The target is a SAM-dependent methyltransferase from Demequina, one of a broad family of enzymes that transfer methyl groups from S-adenosylmethionine to their substrates. The chain shown may be a single domain of it.

Target sequence: MSDTEPRVTWEARYGASPVWSGRVNDTVRAWGDAHPPHPGGKALDLACGEGGDALWLAQAGWQVTGVDFASAAIARAKQAAAERGLTVTWFTADLATWAPDGAYGLVSLSFFHESRETRHAVWRVAASAVAQGGSLLITAHAPDADPTAPGPPAHRRFGLDELVDCIGEGWTLNYREASREAVGHHAGHVVTDMVAEFRREIAPGAPNAR

The binder is a minibinder of 76 residues, built largely from two helices.

Starting design: SNEEEDERLRAEFRRMMQRINLKMTVAFQKLLRRLRRAGLLDPEEDQRMQDAFPEEMSRMFARLRREFREAMRRRR

Predicted structure:
Amino acid sequence: MSDTEPRVTWEARYGASPVWSGRVNDTVRAWGDAHPPHPGGKALDLACGEGGDALWLAQAGWQVTGVDFASAAIARAKQAAAERGLTVTWFTADLATWAPDGAYGLVSLSFFHESRETRHAVWRVAASAVAQGGSLLITAHAPDADPTAPGPPAHRRFGLDELVDCIGEGWTLNYREASREAVGHHAGHVVTDMVAEFRREIAPGAPNAR
Amino acid sequence: SNEEEDERLRAEFRRMMQRINLKMTVAFQKLLRRLRRAGLLDPEEDQRMQDAFPEEMSRMFARLRREFREAMRRRR
Repeated sequence: MSDTEPRVTWEARYGASPVWSGRVNDTVRAWGDAHPPHPGGKALDLACGEGGDALWLAQAGWQVTGVDFASAAIARAKQAAAERGLTVTWFTADLATWAPDGAYGLVSLSFFHESRETRHAVWRVAASAVAQGGSLLITAHAPDADPTAPGPPAHRRFGLDELVDCIGEGWTLNYREASREAVGHHAGHVVTDMVAEFRREIAPGAPNAR
Repeated sequence: SNEEEDERLRAEFRRMMQRINLKMTVAFQKLLRRLRRAGLLDPEEDQRMQDAFPEEMSRMFARLRREFREAMRRRR
């Protein structure tokens, strides 16, 4: 997999900003507030970019691993962690072939808008990293967003049926769509997010990941 | 053994519940999308339906789990 262009192309749509504001997205924050970690609870942030979500999760008490294929994004994420005194384990890696080093109570994949083949490979890696009793949280732009609003082009968007078909059975799903006002240079535009949480049930005898 | 049979029944029930959850959620979202395209949902009603569906599913599944647990207890 040699596709490093999609993160740059996505960011270019929002102007010169190197990260979408550098803040945790509202969905990850809402989920994390409702599901505080157990001591030592592990979270994986796939396609973490410059680390907004990962750093928030670390500050909330998760033991966080962040993975992104852009080495420049990881370098900036490391700097931001150092400035805030936070510890996160970082990897620069191709997400489609990256092998998780264990199982996580939370796997987060936010705004990963790539080709169909690439996003399917990454979804399978993400699902494989979820511990028994853990959750896969996917946040994305909805497939029918206004074409004049900021966000990825239609061919890089996906709907719930594609997610369910790829990830398969064995999960309890919580799904919704929600609108928010865009921030920064695009204030005044309404964007619609899709949020899918796939929760893996605890097998008999398995430790609770949450 | 009876314990092996019970575990098979519990696993089957869990798989059925998950499958129902996935299929109903996909079908519900397809319905909402059709209604939006037809101009039959305003945004406020859309959001209320998005919020209500998971709650209704949760209540239904909680009831089904209670009934299954009771039925399993009565088997022996």

Both the structures and the binding effects described here are computed predictions; none has been measured.

In the starting model, helix 1 of the binder did most of the work. Its Gln18 reached the target's loop at Gly170 and Trp171, hydrogen-bonding through its side chain to the backbone of Gly170. One turn on, Asn21 made a similar side-chain hydrogen bond to the backbone of Leu173, at the start of a target strand running through Ser179. Leu22, Thr25, Val26 and Gln29 covered a largely nonpolar patch formed by Leu160, Val164, Leu173 and Tyr175. Around this center lay charged pairs: binder Arg19 with target Glu169, Arg33 with Asp144 and Glu177, Arg36 with Glu177, and Arg37 with Asp144. Helix 2 contributed Gln50, hydrogen-bonded to the backbone of Glu177, and Asp51, paired with Arg176. This design was the first incumbent, the one against which the first substitution was judged.

## Step 1: Arg19Asn

Arg19Asn, in helix 1, was predicted to be harmless, leaving affinity about where it was; the incumbent stayed in place. Arg19 had formed a salt bridge with the target's Glu169, in the loop before the strand. Asn19 is shorter and uncharged, and made only slight contact with that residue. The loss of a charged pair with so little effect suggests that this salt bridge contributed little to the predicted binding.

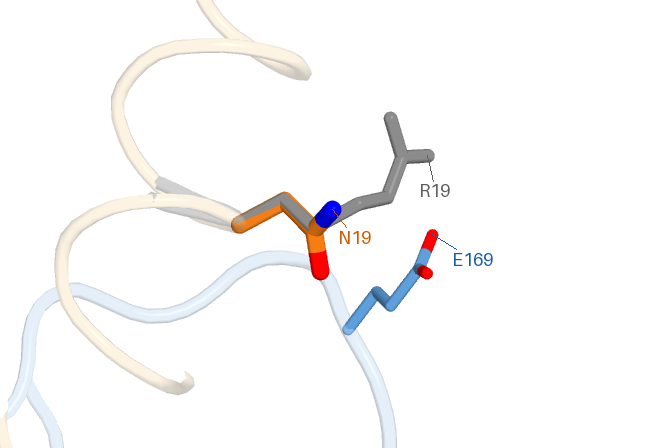
Close-up of Arg19Asn, with the old side chain in gray, the new one in orange and the target's Glu169 in blue. Throughout, dashed lines are the polar contacts of just the one model drawn; the description keeps to bonds found in a majority of the models.

## Step 2: Asn21Asp

Asn21Asp, in the middle of helix 1, was expected to hurt badly, and the incumbent was kept. The Asn21 side chain had hydrogen-bonded to the backbone of the target's Leu173 and rested against that residue. Asp21 is almost the same size but negatively charged, and it kept only a trace of the contact. The binder also shifted in the model, and Val26 lost its contact with Val164. A likely reason is that a charged side chain could not replace the neutral amide at this spot.

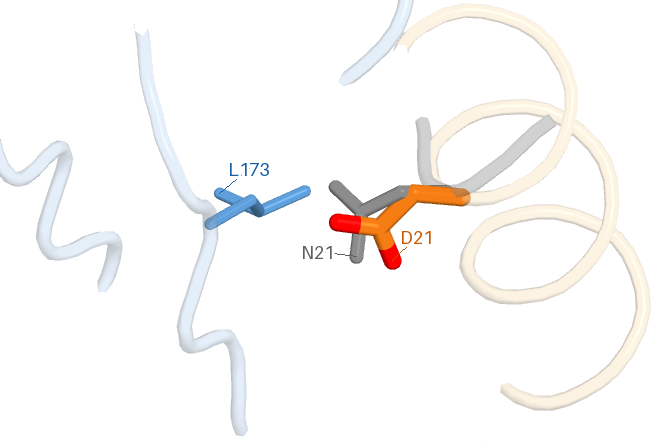
Close-up of Asn21Asp beside the target's Leu173, with the old binder laid onto the new pose.

## Step 3: Gln29Lys

With Gln29Lys, further along helix 1, predicted affinity fell, and the incumbent stood. Gln29 had lain against the target's Leu160 and Tyr175, and Lys29 touched the same two residues. The one recorded loss was elsewhere, where Val26 no longer met Val164. The contacts therefore explain the result only in part. One possible inference is that a positive charge was less at home than a neutral amide beside a leucine and a tyrosine.

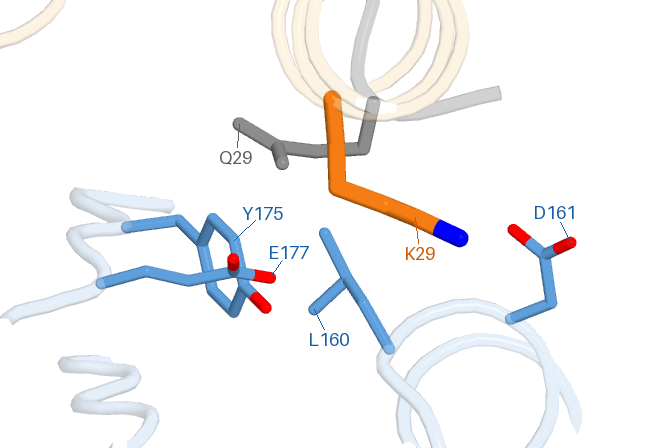
Close-up of Gln29Lys with the target's Leu160, Asp161, Tyr175 and Glu177.

## Step 4: Asp51Trp

Asp51Trp, in helix 2, was computed to be favorable by a clear margin, and the design carrying it became the new incumbent. Asp51 had formed a salt bridge with the target's Arg176. Trp51 gave up that charge pairing but covered Arg176 with its ring and reached Trp10, Glu11 and Tyr14 near the start of the target chain. Nearby, Gln47 gained side-chain hydrogen bonds to the backbone of Glu177 and Ser179 and settled against Ala178, while Arg33 lost its salt bridge with Glu177. The gain probably reflects the large aromatic surface of tryptophan, which can lie well against both aromatic rings and an arginine side chain.

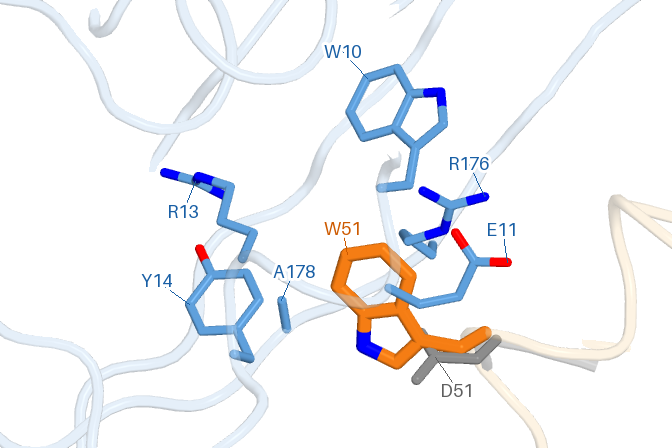
Close-up of Asp51Trp with the target's Trp10, Glu11, Arg13, Tyr14, Arg176 and Ala178, and the old binder laid onto the new pose.

## Step 5: Arg14Lys

Arg14Lys, near the start of helix 1, left predicted affinity essentially unchanged, so the incumbent was retained. Arg14 had only grazed Glu201 and Pro204, in a target loop at the edge of the interface. Lys14 sat more firmly against Glu201. Since both side chains are long and positively charged, the exchange kept the chemistry facing that acidic residue, which plausibly accounts for the neutral result.

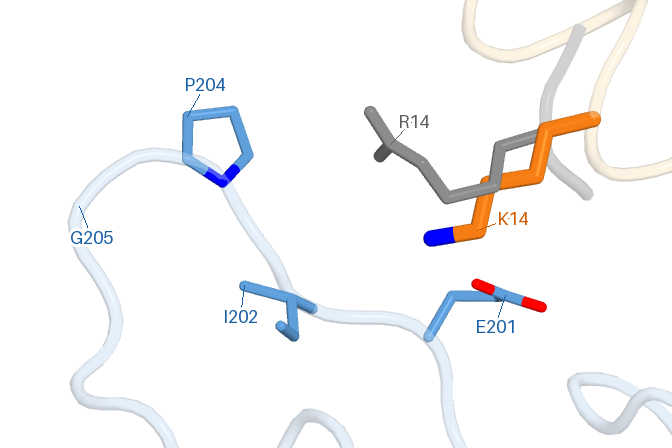
Close-up of Arg14Lys with the target's Glu201, Ile202, Pro204 and Gly205.

## Step 6: Gln29Lys

Gln29Lys was tried again, now alongside Trp51. It was predicted to be strongly harmful, more so than in the original background, and the incumbent was unchanged. Lys29 touched Leu160 as well as Tyr175, whereas Gln29 had been resting on Tyr175 alone, and Arg33 recovered its salt bridge with Glu177. Against those gains, Gln47 lost its hydrogen bonds to the backbone of Glu177 and Ser179 and its contact with Ala178. The larger penalty may come from this disturbance in helix 2, since the contacts of Lys29 itself looked adequate.

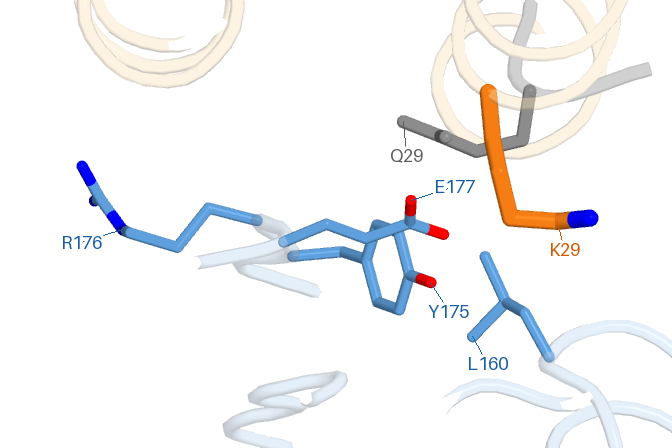
Close-up of Gln29Lys in the Trp51 background, with the target's Leu160, Tyr175, Arg176 and Glu177.

## Step 7: Gln18Asn

Gln18Asn, in helix 1, sharply lowered predicted affinity, and the incumbent remained. Gln18 had lain against Gly170 and Trp171 in the target's loop. Asn18 carries the same amide on a shorter side chain, and it made only faint contact with Gly170, Trp171, Thr172 and Glu201. Arg33 regained its salt bridge with Glu177, but Gln47 lost its hydrogen bond to the backbone of Ser179. The simplest inference is that asparagine was too short to fill this space.

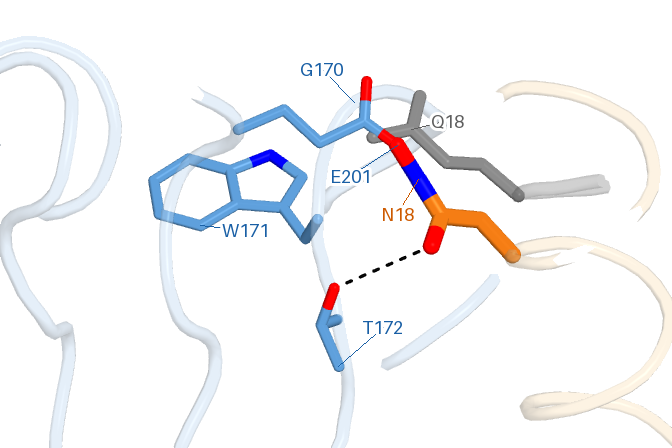
Close-up of Gln18Asn with the target's Gly170, Trp171, Thr172 and Glu201.

## Step 8: Gln29Gly

Gln29Gly was computed to be highly unfavorable, and the incumbent was not replaced. Glycine has no side chain beyond a hydrogen, so the contact that Gln29 had made with Tyr175 nearly vanished. The binder moved in the model. Asn21 lost its contact with Leu173, and Gln47 lost both its hydrogen bond to the backbone of Glu177 and its contact with Ala178, while Arg33 again paired with Glu177. Besides removing the contact, glycine tends to loosen a helix, which may have added to the damage.

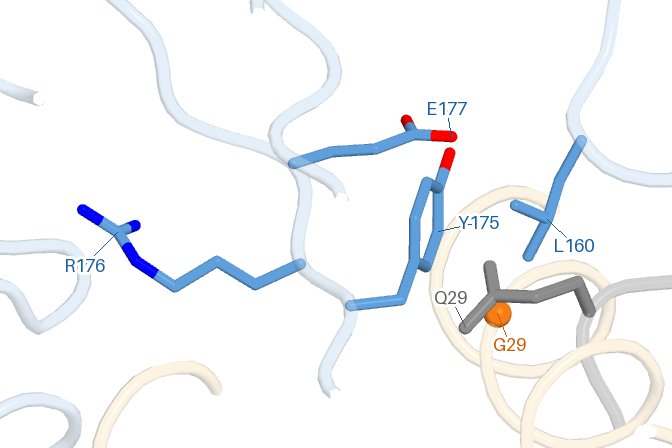
Close-up of Gln29Gly with the target's Leu160, Tyr175, Arg176 and Glu177.

## Step 9: Asn21Trp

Asn21Trp was expected to hurt severely, and the incumbent stayed. Trp21 touched more of the target than Asn21 had, lying against Leu160, Leu173, Asn174 and Tyr175, but the hydrogen bond to the backbone of Leu173 was gone. The pose shifted. Leu22 and Thr25 moved onto Leu160 and Gln29 onto Glu177, while Gln18 left Gly170 and Trp171 and Leu22 left Leu173. A likely reading is that so bulky a ring could not fit without displacing the helix, and the new contacts did not repay the cost.

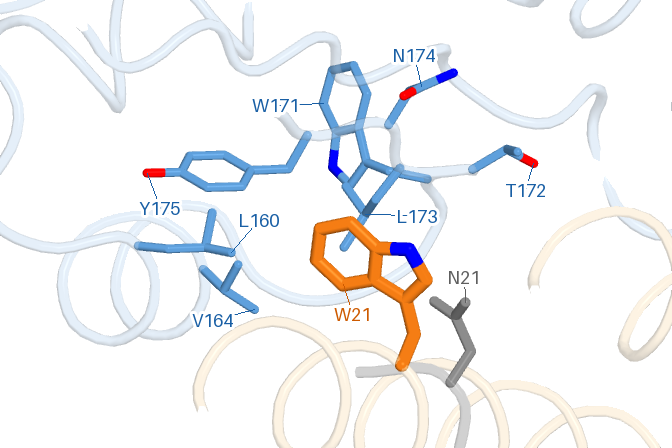
Close-up of Asn21Trp with the target's Leu160, Val164, Trp171, Thr172, Leu173, Asn174 and Tyr175.

## Step 10: Thr25Val/Arg33Lys/Arg48Gln

This step joined two substitutions in helix 1, Thr25Val and Arg33Lys, to one in helix 2, Arg48Gln. Together they were expected to help, plainly rather than slightly, and the triple variant became the incumbent. Thr25 had touched Leu173 and Tyr175; Val25 kept both and added Leu160. Lys33 preserved the salt bridge with Asp144, and position 48 had no steady target contact before or after. Gln29 also gained contact with Leu160, and Pro54 with Arg176. Valine's nonpolar side chain suits this greasy patch, but the three changes were not separated, so the credit cannot be assigned.

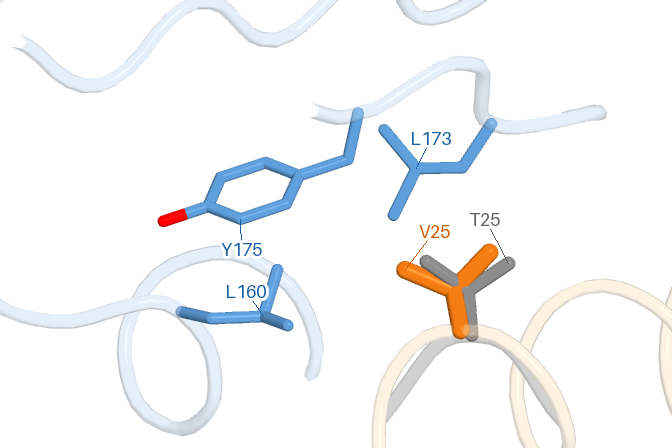
Close-up of Thr25Val with the target's Leu160, Leu173 and Tyr175.

## Step 11: Leu22Met/Gln29Phe/Arg37Gln

Three helix 1 substitutions, Leu22Met, Gln29Phe and Arg37Gln, came together, and predicted affinity fell steeply. The incumbent was kept. Leu22 had covered Gly168 and Leu173; Met22 turned to Val164, Trp171 and Phe198. Phe29 exchanged Leu160 for Glu177 while holding Tyr175, and Gln37 lost the faint contact Arg37 had made with Asp144. The pose shifted. Arg19 paired with Glu169 and Val26 met Val164, but Val25 lost Leu160, Lys33 its salt bridge with Asp144, and Gln47 its hydrogen bond to the backbone of Glu177. The blame could not be divided among the three from this step alone.

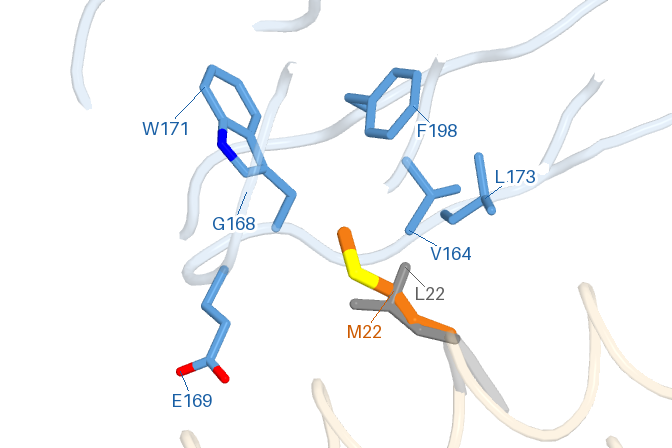
Close-up of Leu22Met with the target's Val164, Gly168, Glu169, Trp171, Leu173 and Phe198.

## Step 12: Glu7Leu/Pro54Arg/Arg76Gln

Glu7Leu in helix 1, Pro54Arg in helix 2 and Arg76Gln at the chain's end were combined. The set was predicted to be harmful, though not drastically, and the incumbent held. Position 7 only skimmed Pro204 in either form, and position 76 had no steady contact with the target. Arg54 still touched the target's Arg176, as Pro54 had, but now set one positive charge near another. Val25 lost Leu160, and Gln47 lost Ala178 and its hydrogen bond to the backbone of Ser179. Charge repulsion at position 54 is a plausible contributor, not an isolated cause.

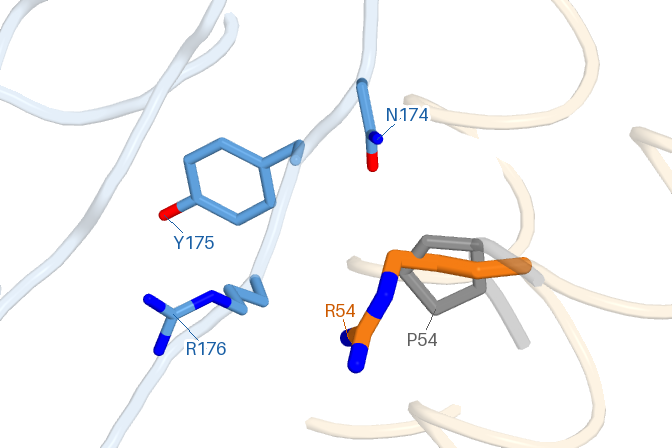
Close-up of Pro54Arg with the target's Asn174, Tyr175 and Arg176.

## Step 13: Asn21Leu/Lys30His/Lys33Asn

Asn21Leu, Lys30His and Lys33Asn, all in helix 1, were computed to be very unfavorable as a group, and the incumbent was unchanged. The model did not place this variant reliably, so its new contacts cannot be read. What was at stake is clearer: Asn21's hydrogen bond to the backbone of Leu173, Lys33's salt bridge with Asp144, and a light touch of Lys30 on Asp161. Leucine cannot make that side-chain hydrogen bond and asparagine carries no charge to pair with Asp144, so either change may have contributed.

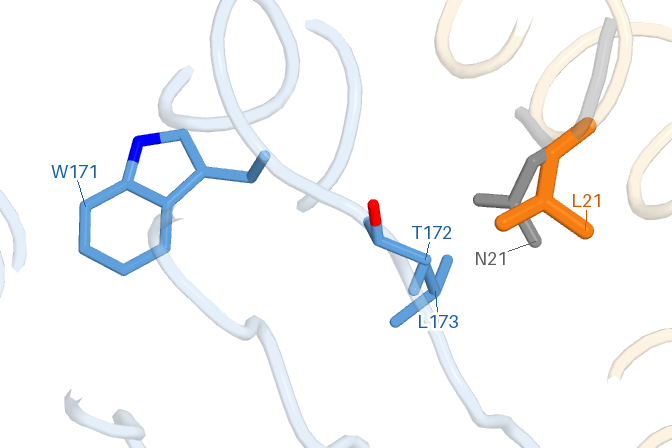
Close-up of Asn21Leu with the target's Trp171, Thr172 and Leu173, the variant laid onto the incumbent's pose.

## Step 14: Gln18Arg/Leu22Asp/Gln29Arg

Gln18Arg, Leu22Asp and Gln29Arg placed three charges along the face of helix 1 that met the target. A large drop in affinity was predicted, and the incumbent stayed. Again the variant had no dependable placement. In the incumbent, Gln18 hydrogen-bonded to the backbone of Gly170, Leu22 covered Gly168 and Leu173, and Gln29 lay on Leu160 and Tyr175. Burying charge against such nonpolar neighbors is usually costly, a fair general inference that still does not single out one substitution.

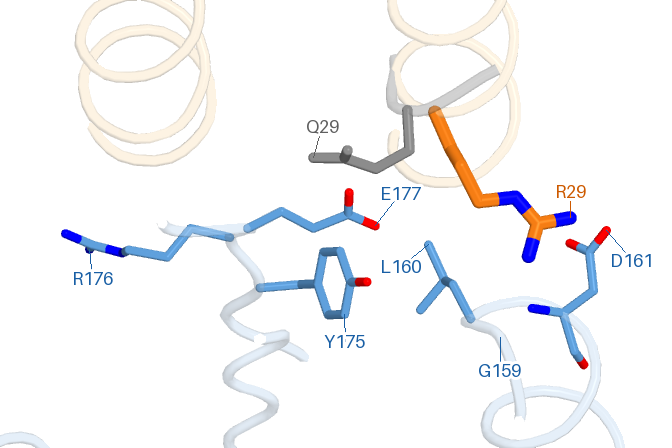
Close-up of Gln29Arg with the target's Gly159, Leu160, Asp161, Tyr175, Arg176 and Glu177, the variant laid onto the incumbent's pose.

## Step 15: Arg14Lys/Gln29Lys/Lys33Gln

Arg14Lys, Gln29Lys and Lys33Gln were made together in helix 1. The combination was expected to hurt greatly, and it was not carried forward. No trustworthy pose was available to show what replaced the old contacts. Arg14Lys had been neutral alone and Gln29Lys harmful alone, both in earlier backgrounds, so Lys29 is a reasonable suspect. Gln33, being uncharged, could not keep the salt bridge with Asp144 and may have added to the loss.

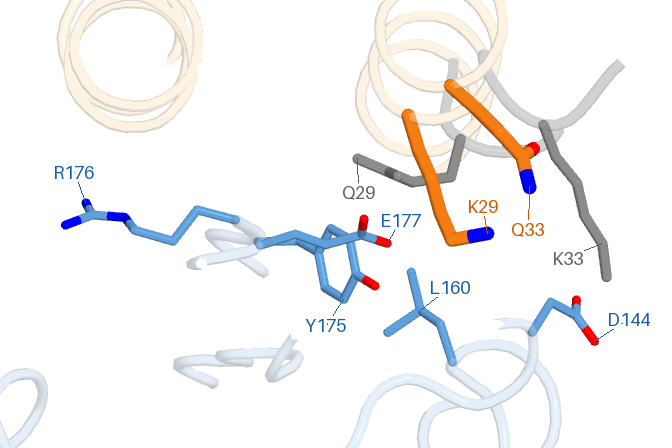
Close-up of Gln29Lys/Lys33Gln with the target's Asp144, Leu160, Tyr175, Arg176 and Glu177.

## Step 16: Gln29Phe

Gln29Phe was tested by itself and was predicted to be strongly harmful; the incumbent remained. Phe29 kept Tyr175 and gained Glu177 but lost Leu160. Lys30 formed a salt bridge with Asp161, yet Val25 lost Leu160, and Gln47 lost Ala178 and its hydrogen bond to the backbone of Ser179. The result shows that Phe29 was enough to cause a large loss without the partners it had in Step 11. A bulky ring with no polar group seems a poor substitute for the slim amide of glutamine here.

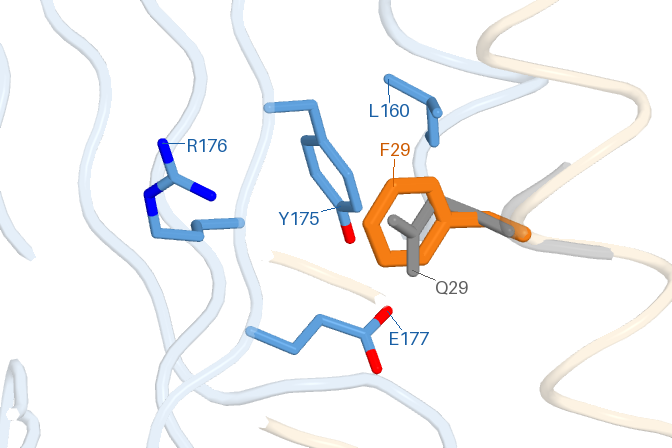
Close-up of Gln29Phe with the target's Leu160, Tyr175, Arg176 and Glu177, the old binder laid onto the new pose.

## Step 17: Gln18Met/Lys33Met/Gln47Asn

Gln18Met and Lys33Met in helix 1 were joined by Gln47Asn in helix 2. Predicted affinity collapsed, and the incumbent was kept. The variant's position on the target was too uncertain to interpret. In the incumbent, Gln18 hydrogen-bonded to the backbone of Gly170, Lys33 paired with Asp144, and Gln47 hydrogen-bonded to the backbone of Glu177 and Ser179. Methionine can supply neither the amide nor the charge, and asparagine is shorter than glutamine, so all three sites are candidates and none is proven.

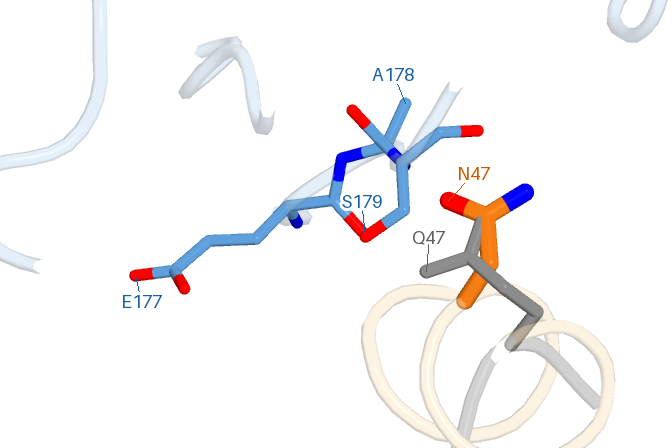
Close-up of Gln47Asn with the target's Glu177, Ala178 and Ser179, the variant laid onto the incumbent's pose.

## The design that remained

The best design overall was the incumbent from Step 10. It differs from the start by Thr25Val, Arg33Lys, Arg48Gln and Asp51Trp, and its interface was modelled with confidence.

Final design: SNEEEDERLRAEFRRMMQRINLKMVVAFQKLLKRLRRAGLLDPEEDQQMQWAFPEEMSRMFARLRREFREAMRRRR

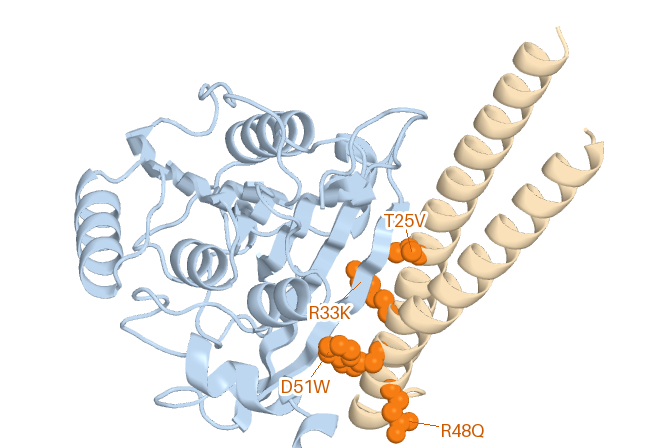
The whole final complex, with the target in pale blue, the binder in pale orange and the side chains that differ from the start shown as orange spheres.

## What this target wants from a binder

The predictions favor a binder that combines neutral amide side chains, a nonpolar center and one broad aromatic contact. On helix 1, position 21 calls for asparagine, whose side chain hydrogen-bonds to the backbone of the target's Leu173; aspartate and tryptophan each failed there alone. Position 18 favors glutamine, long enough to reach Gly170 and Trp171, where asparagine fell short. Position 29 also favors glutamine, against Leu160 and Tyr175. Lysine, glycine and phenylalanine were each predicted to hurt there, so neither added charge, nor a missing side chain, nor a bulky ring is advised.

Between these amides, nonpolar side chains suit Leu160, Leu173 and Tyr175. Leu22 and Val25 fill that role, although neither was tested in isolation. At position 33 a positive charge facing Asp144 looks sensible: lysine was part of a favorable combination, and its uncharged replacements appeared only in unfavorable ones.

On helix 2, tryptophan at position 51 has the clearest support, having improved the prediction by itself through contact around Arg176. Gln47 and Gln50 hydrogen-bond to the backbone of the target strand and seem worth keeping, though Gln47 was changed only in company and Gln50 never. Near Arg176, another positive charge is best avoided, with the caution that Pro54Arg was never tried alone.

The rim appears more forgiving. Arg19 could lose its salt bridge with Glu169, and Arg14 could become lysine, with little predicted effect. More contact was not reliably better either: Trp21 touched more of the target than Asn21 and was still predicted to bind far less well. For this surface, the predictions favor keeping the central side chains matched in length and polarity before adding bulk or charge.